A tyrosine stood at one end of the site, its ring and hydroxyl offering a partner both a flat surface and a hydrogen bond. Beside it ran a strip of mostly hydrophobic helical surface, bordered by lysines and glutamates. This was our target, the small subunit of exodeoxyribonuclease 7 from Bacteroidota.

The target sequence was: MTLKISYEEAFNELQSIVEEIENGEISVDALSEKVKRAAMLIKICKTKLSTTEEDVNKILKELENYTPDAEPAEE

The starting design, a minibinder of 71 residues, was: SMTVKEQFKESLKAMRDYGGNENVDIAADGLAIALHYVENTDDEDSPLYQAAARNGTIAIFLYNIVVKIEQ

Structure prediction before any mutation:
Amino acid sequence: MTLKISYEEAFNELQSIVEEIENGEISVDALSEKVKRAAMLIKICKTKLSTTEEDVNKILKELENYTPDAEPAEE
Amino acid sequence: SMTVKEQFKESLKAMRDYGGNENVDIAADGLAIALHYVENTDDEDSPLYQAAARNGTIAIFLYNIVVKIEQ
Repeated sequence: MTLKISYEEAFNELQSIVEEIENGEISVDALSEKVKRAAMLIKICKTKLSTTEEDVNKILKELENYTPDAEPAEE
Repeated sequence: SMTVKEQFKESLKAMRDYGGNENVDIAADGLAIALHYVENTDDEDSPLYQAAARNGTIAIFLYNIVVKIEQ
């Protein structure tokens, strides 16, 4: 179940979590929660990436099979 | 030097071998998808390649953090 956040928003939050961890600005107690959030954000980014490729590939296939400009106008 | 493809493959093996951590499993799944696109996108300047490379790099970072926590 995907939130309404965009790929860009998910990735930006992921980068922010990475920076907090790298800078040591997270308490030991909070680190486990941030790791879980980062994993969730990785999952969202993966899904958006896979969906984007499928959408692009679907459009390209539709153009190959059906467009008056692309179909055998030059046969 | 080691290519992005080689780095991702090596890291994915390490994550799969780690076992026993659901966050590592999620990171591995993310890296596997990223590796798929890196292997199948020849143009390293393309938005798809760059997004996949960024996603994979973050998955590896998360894995390394989990390893540090569990040491």

The binder met the target with its second and third helices, and each trial made one mutation in the running best. All structures and binding effects were computed, with none measured at the bench.

The first trial, Arg54→Met in the binder's third helix, left predicted binding about the same. Arginine had rested against target Phe11, and methionine did likewise, while binder Ala51 picked up a contact with target Tyr7. That suggested the aromatic ring needed only a nonpolar stretch of side chain, which both residues could supply. The starting design remained the running best.

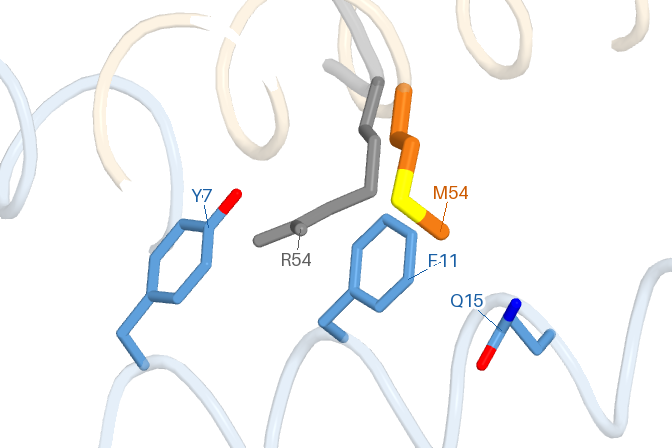
Arg54→Met, with the old side chain in gray, the new one in orange, and target Tyr7, Phe11 and Gln15 in blue. In every panel, a dashed line is a polar contact in that particular model; the text counts only contacts that most of the models share.

Arg54→Phe, at the same position, also had a neutral predicted effect. The new ring kept target Phe11 and reached Gln15. Elsewhere, binder Ile65 gained target Leu31, but binder Ile58 lost Phe11, so the gains and the loss may have offset each other. Arginine stayed.

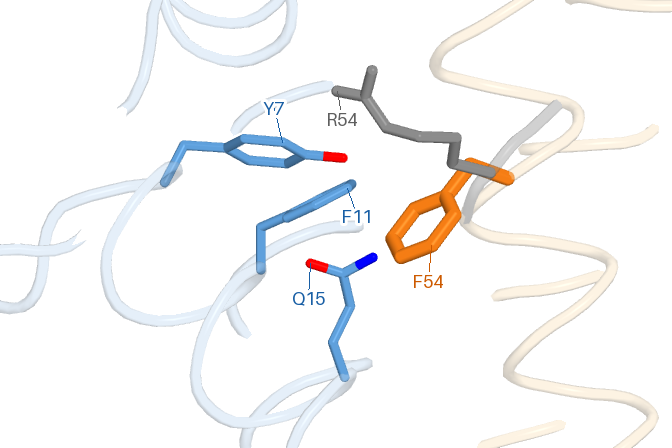
Arg54→Phe beside target Tyr7, Phe11 and Gln15.

With Ala59→Tyr, further along the third helix, the design was predicted to bind more weakly. Alanine had only grazed target Ile42. The variant could not be placed reliably on the target, leaving no new contacts to read, but a large ring may simply have lacked room.

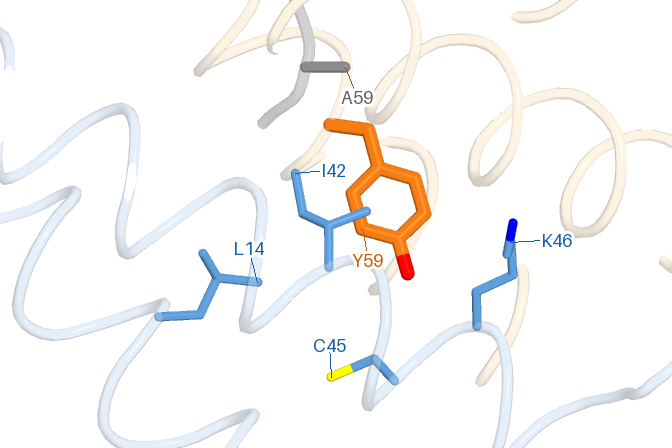
Ala59→Tyr with target Leu14, Ile42, Cys45 and Lys46.

Ala59→Arg came next, and its predicted effect was strongly negative. Again no trustworthy arrangement of the complex emerged. Both replacements were much larger than alanine, which pointed to crowding, and arginine may have paid extra for bringing a charge near the hydrophobic target Ile42. Alanine was retained.

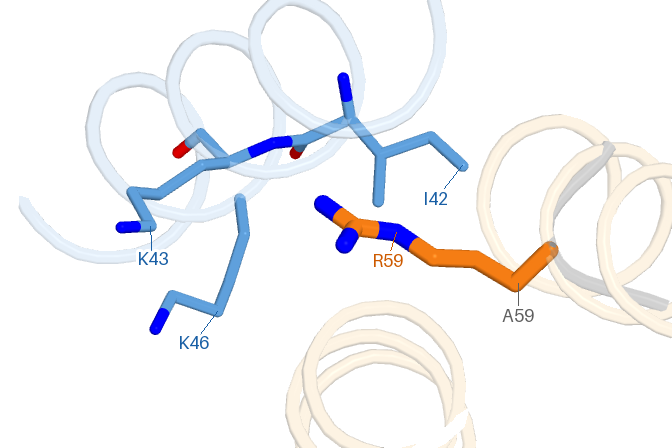
Ala59→Arg, laid onto the earlier design's pose, with target Ile42, Lys43 and Lys46.

For Leu62→Glu, also in the third helix, the predicted effect was negative. Leucine had nestled among target Val35, Ala38, Ala39 and Ile42, a wholly nonpolar patch. The variant's placement was uncertain, but burying a carboxylate there would presumably strip away its water without offering a polar partner in return.

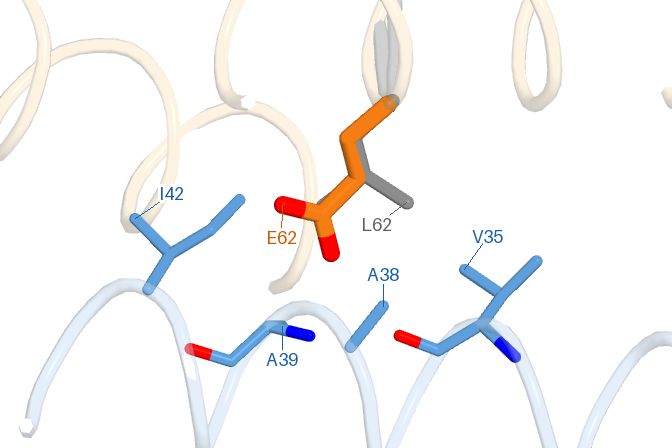
Leu62→Glu, overlaid on the earlier design's pose, with target Val35, Ala38, Ala39 and Ile42.

The Leu62→Met variant was likewise predicted to bind more weakly. It too lacked a dependable pose, so contacts could not explain the result. Since methionine is nonpolar, hydrophobicity alone seemed insufficient, and perhaps the patch preferred a branched, less flexible side chain. Leucine stayed.

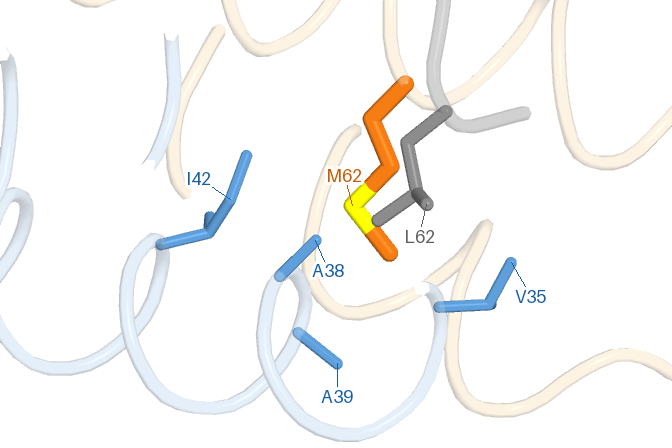
Leu62→Met among target Val35, Ala38, Ala39 and Ile42.

One residue back, Phe61→Leu had a negative predicted effect. Phenylalanine had lain across target Val18, Ile21 and Glu22, where hydrophobic surface met an acidic edge. Leucine may have been too short to span that stretch, although the modelled complex was too uncertain to show it.

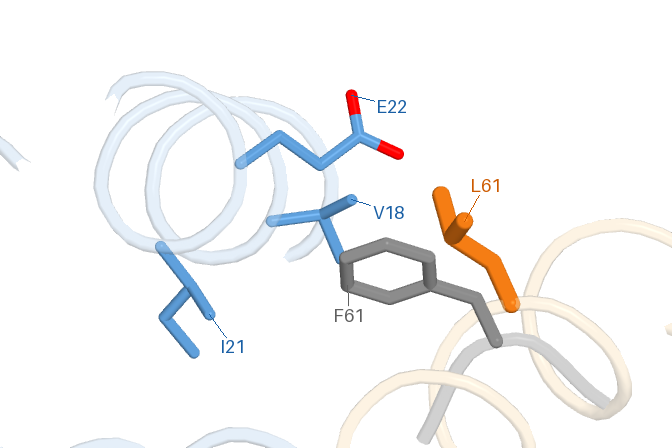
Phe61→Leu facing target Val18, Ile21 and Glu22.

Over in the second helix, Ile33→Lys gave a design predicted to bind more tightly. Both the old and the new side chain leaned on target Lys46, so the contacts did not explain the gain. Conceivably lysine suited this polar border because its carbon chain could maintain the packing while its charged tip reached water. The Lys33 design became the running best.

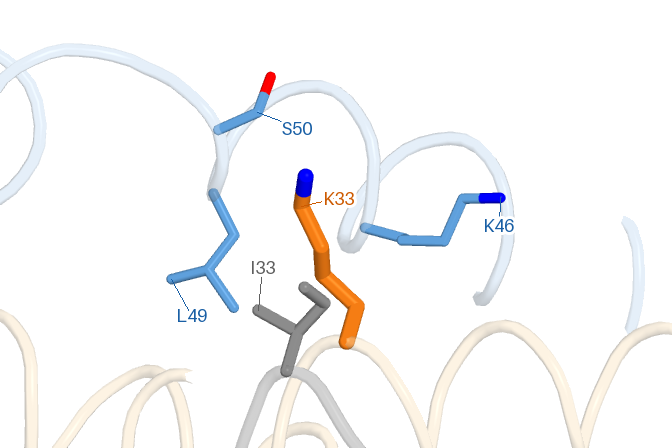
Ile33→Lys near target Lys46, Leu49 and Ser50.

On that background, Leu62→Val made little difference to predicted binding. Valine held on to target Ile42 but gave up Val35, Ala38 and Ala39, while binder Leu48 gained target Leu49. Taken with glutamate and methionine, this suggested that a branched hydrocarbon mattered more here than covering the whole patch. The running best kept leucine.

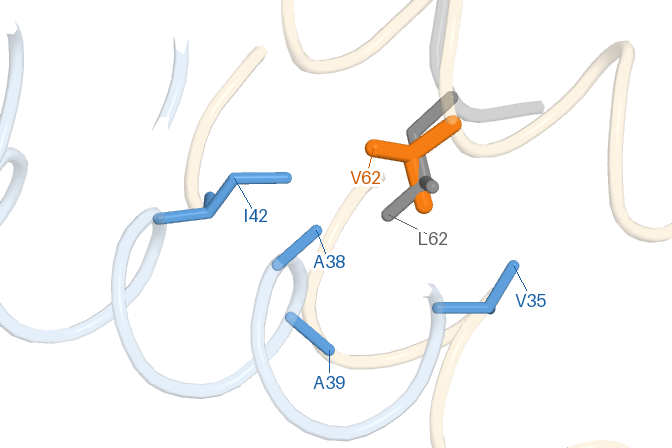
Leu62→Val with target Val35, Ala38, Ala39 and Ile42.

Then came Tyr37→Ile in the second helix, and the predicted effect was strongly positive. Tyrosine had hydrogen-bonded to target Glu53 in the starting design, but in the running best it contacted only Leu49. Isoleucine touched both. Around it, binder Lys33 formed a salt bridge with Glu53, binder His36 hydrogen-bonded to the same glutamate, and binder Ile58 reached target Val18.

Much of the benefit may therefore have been indirect, with the smaller side chain still covering the target's leucine while letting its polar neighbours close in on the glutamate. Ile37 was carried forward with Lys33.

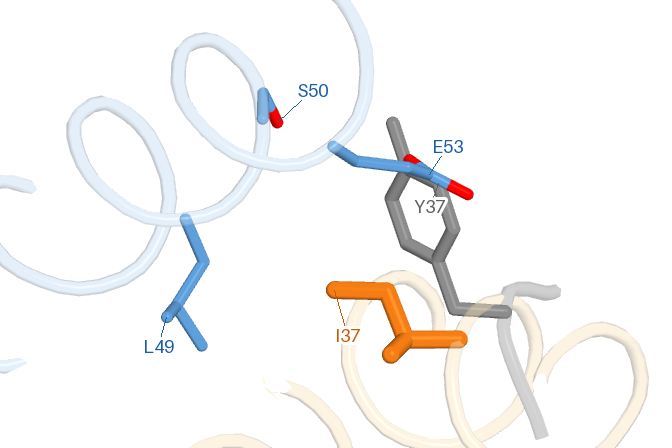
Tyr37→Ile beside target Leu49, Ser50 and Glu53.

Gly30→Ala, in the same helix, yielded a variant predicted to bind more weakly. Glycine had scarcely met target Ile42 and Lys46, and alanine pressed against both. Binder Lys33 also gained target Ser50. However, binder Asp29 lost Lys46, binder Leu62 lost Ile42, and the backbone hydrogen bond from binder Ala51 to target Tyr7 disappeared. Even a methyl group apparently disturbed the surrounding fit, and glycine stayed.

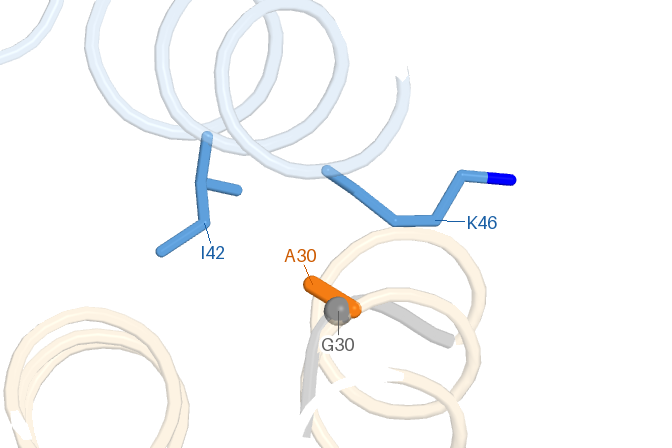
Gly30→Ala opposite target Ile42 and Lys46.

The predicted effect of Ala51→Leu, in the third helix, was strongly negative. Alanine had both touched target Tyr7 and made a backbone hydrogen bond to it, whereas leucine kept only the packing. Further along, binder Ile58 lost target Val18 and binder Phe61 lost target Ile21. New contacts from binder Lys33, Ala52 and Arg54 to target Ser50, Leu49 and Tyr7, respectively, did not compensate. Leucine may have shifted how the helix sat, and it was not kept.

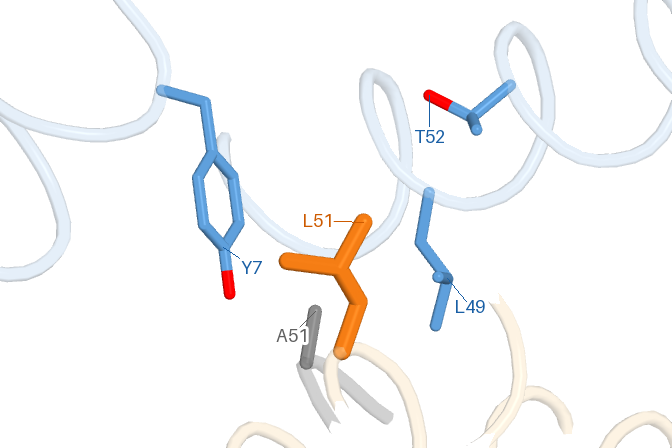
Ala51→Leu with target Tyr7, Leu49 and Thr52.

With Phe61→Arg, the binder was predicted to bind more tightly. Arginine retained target Val18, let go of Ile21, and replaced the ring's simple contact with Glu22 by a salt bridge. Binder Ile65 gained target Val18 and Glu22, binder Ile58 exchanged target Ile42 for Gln15, and binder Leu62 lost target Val35.

Arginine plausibly matched both halves of this edge, laying its carbon chain on the valine and presenting its charge to the glutamate. The earlier leucine had offered neither that reach nor that charge. Arg61 joined the running best.

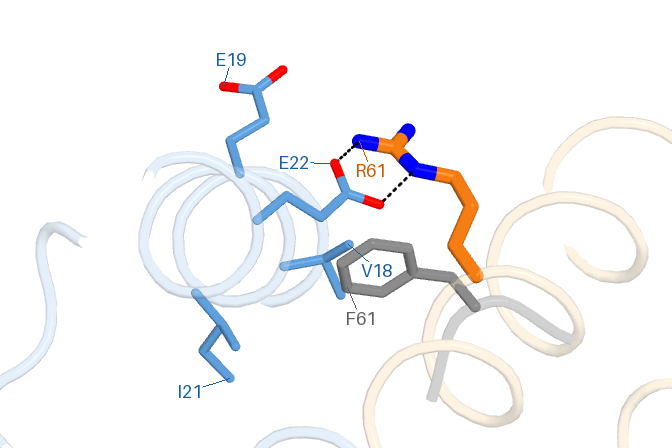
Phe61→Arg facing target Val18, Glu19, Ile21 and Glu22.

The next trial made Gly30→Phe, and this design was predicted to bind far more weakly. The ring lay against target Ile42, Cys45 and Lys46, and binder Ile26 and Lys33 added contacts nearby. Yet binder Asn23, Ala51 and Leu62 parted from target Ala39, Tyr7 and Ala38, respectively. With alanine unfavorable and phenylalanine much more so, a likely reading was that bulk here kept other parts of the interface from settling. Glycine again stayed.

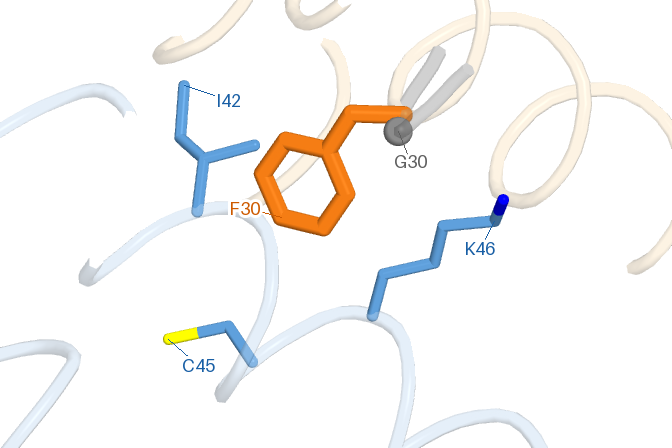
Gly30→Phe opposite target Ile42, Cys45 and Lys46.

Ala51→Tyr left predicted binding essentially unchanged. Alanine by now touched target Tyr7 and Leu49. Tyrosine kept only Tyr7, which binder Arg54 also reached. Size alone thus could not account for the leucine result, though the backgrounds differed: the backbone hydrogen bond lost in that trial was already absent here. Alanine remained.

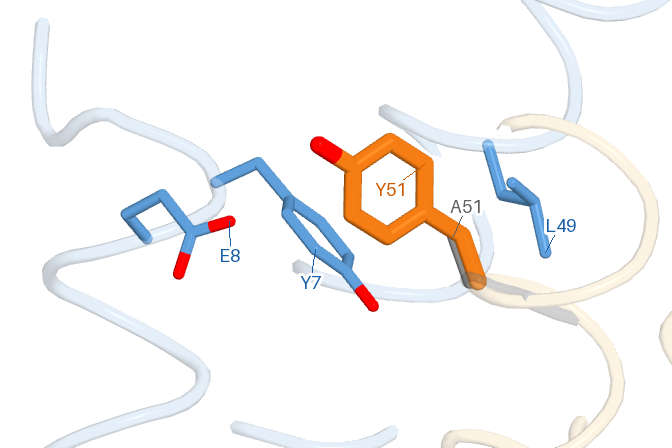
Ala51→Tyr near target Tyr7, Glu8 and Leu49.

A turn along the third helix, Asn55→Ala had no appreciable predicted effect. Asparagine had hydrogen-bonded to target Tyr7 and rested against both it and Leu49. Alanine merely brushed those residues and Phe11, while binder Lys33 gained target Ser50. The hydrogen bond seemed to be worth little overall, perhaps because its partners could bond to water instead. The running best was unchanged.

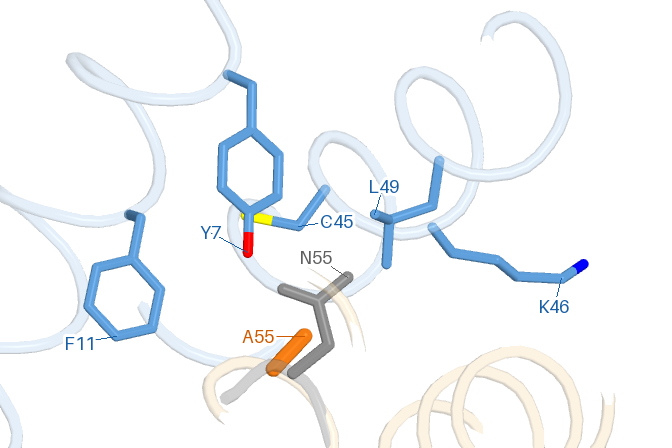
Asn55→Ala with target Tyr7, Phe11, Cys45, Lys46 and Leu49.

The Asn55→Tyr variant was also predicted to bind about as tightly as the running best. Tyrosine gave up target Tyr7, hydrogen-bonded to the backbone of Ile42, and lay along Ile42, Cys45, Lys46 and Leu49. Binder Ile26 gained target Ile42 and Lys43, while binder Leu62 lost target Ala39. Quite different contacts apparently served about equally well here, and asparagine stayed.

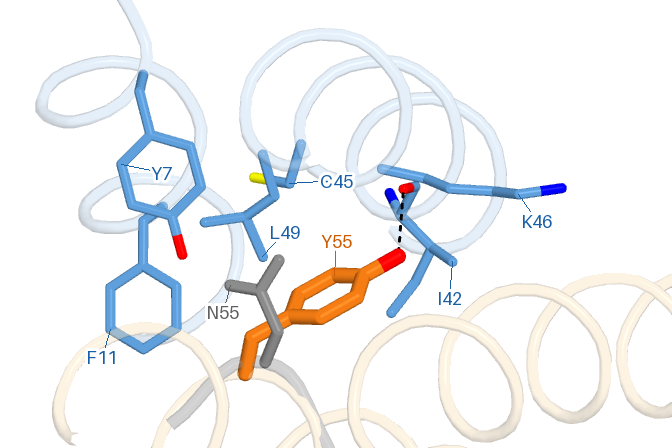
Asn55→Tyr among target Tyr7, Phe11, Ile42, Cys45, Lys46 and Leu49.

For Asn23→Ile, in the second helix, the predicted effect was neutral. Both side chains sat against target Val35 and Ala39, and binder Ile26 again gained target Ile42 and Lys43. The position may have been too peripheral for added hydrophobicity to pay, and the mutation was not carried forward.

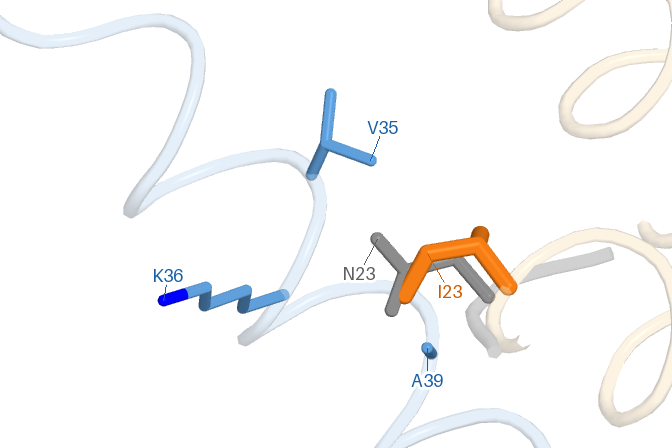
Asn23→Ile beside target Val35, Lys36 and Ala39.

The best design overall therefore carried Ile33→Lys, Tyr37→Ile and Phe61→Arg. It was predicted to bind far more tightly than the start, with a confidently modelled interface.

Its sequence was: SMTVKEQFKESLKAMRDYGGNENVDIAADGLAKALHIVENTDDEDSPLYQAAARNGTIAIRLYNIVVKIEQ

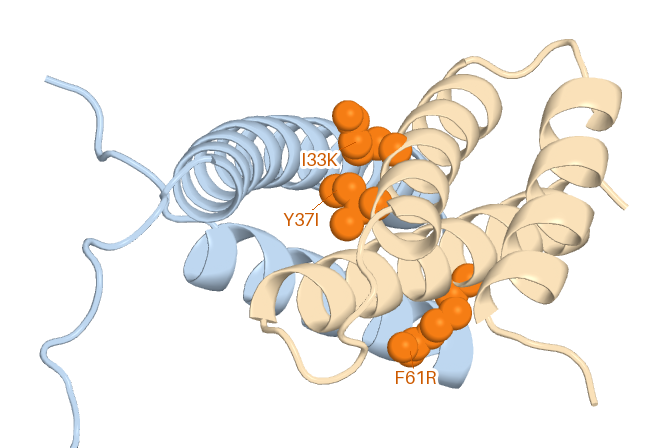
The whole final complex, with the target in pale blue, the binder in pale orange, and the changed side chains Lys33, Ile37 and Arg61 as orange spheres.

So what did this target want from a binder? The predictions favored a hydrophobic middle with charged partners at either end. In the middle, binder Ile58, Ile65 and Ile69, none of them varied, covered target residues from Phe11 to Leu31, and position 62 did best with a branched hydrocarbon, leucine or valine, against target Ile42. At one end, the favored residue was a long, positive Arg61 paired with target Glu22. At the other, it was a compact, nonpolar Ile37 on target Leu49, with binder Lys33 and His36 engaging target Glu53.

Binder positions 23, 54 and 55 tolerated the replacements tried without benefiting from them. The predictions argued against glutamate or methionine at 62, leucine at 61, and leucine at 51, even though tyrosine was tolerated there. They also favored keeping binder Gly30 and Ala59 small: those residues hardly touched the target, yet every larger side chain tried in their place was predicted to weaken binding.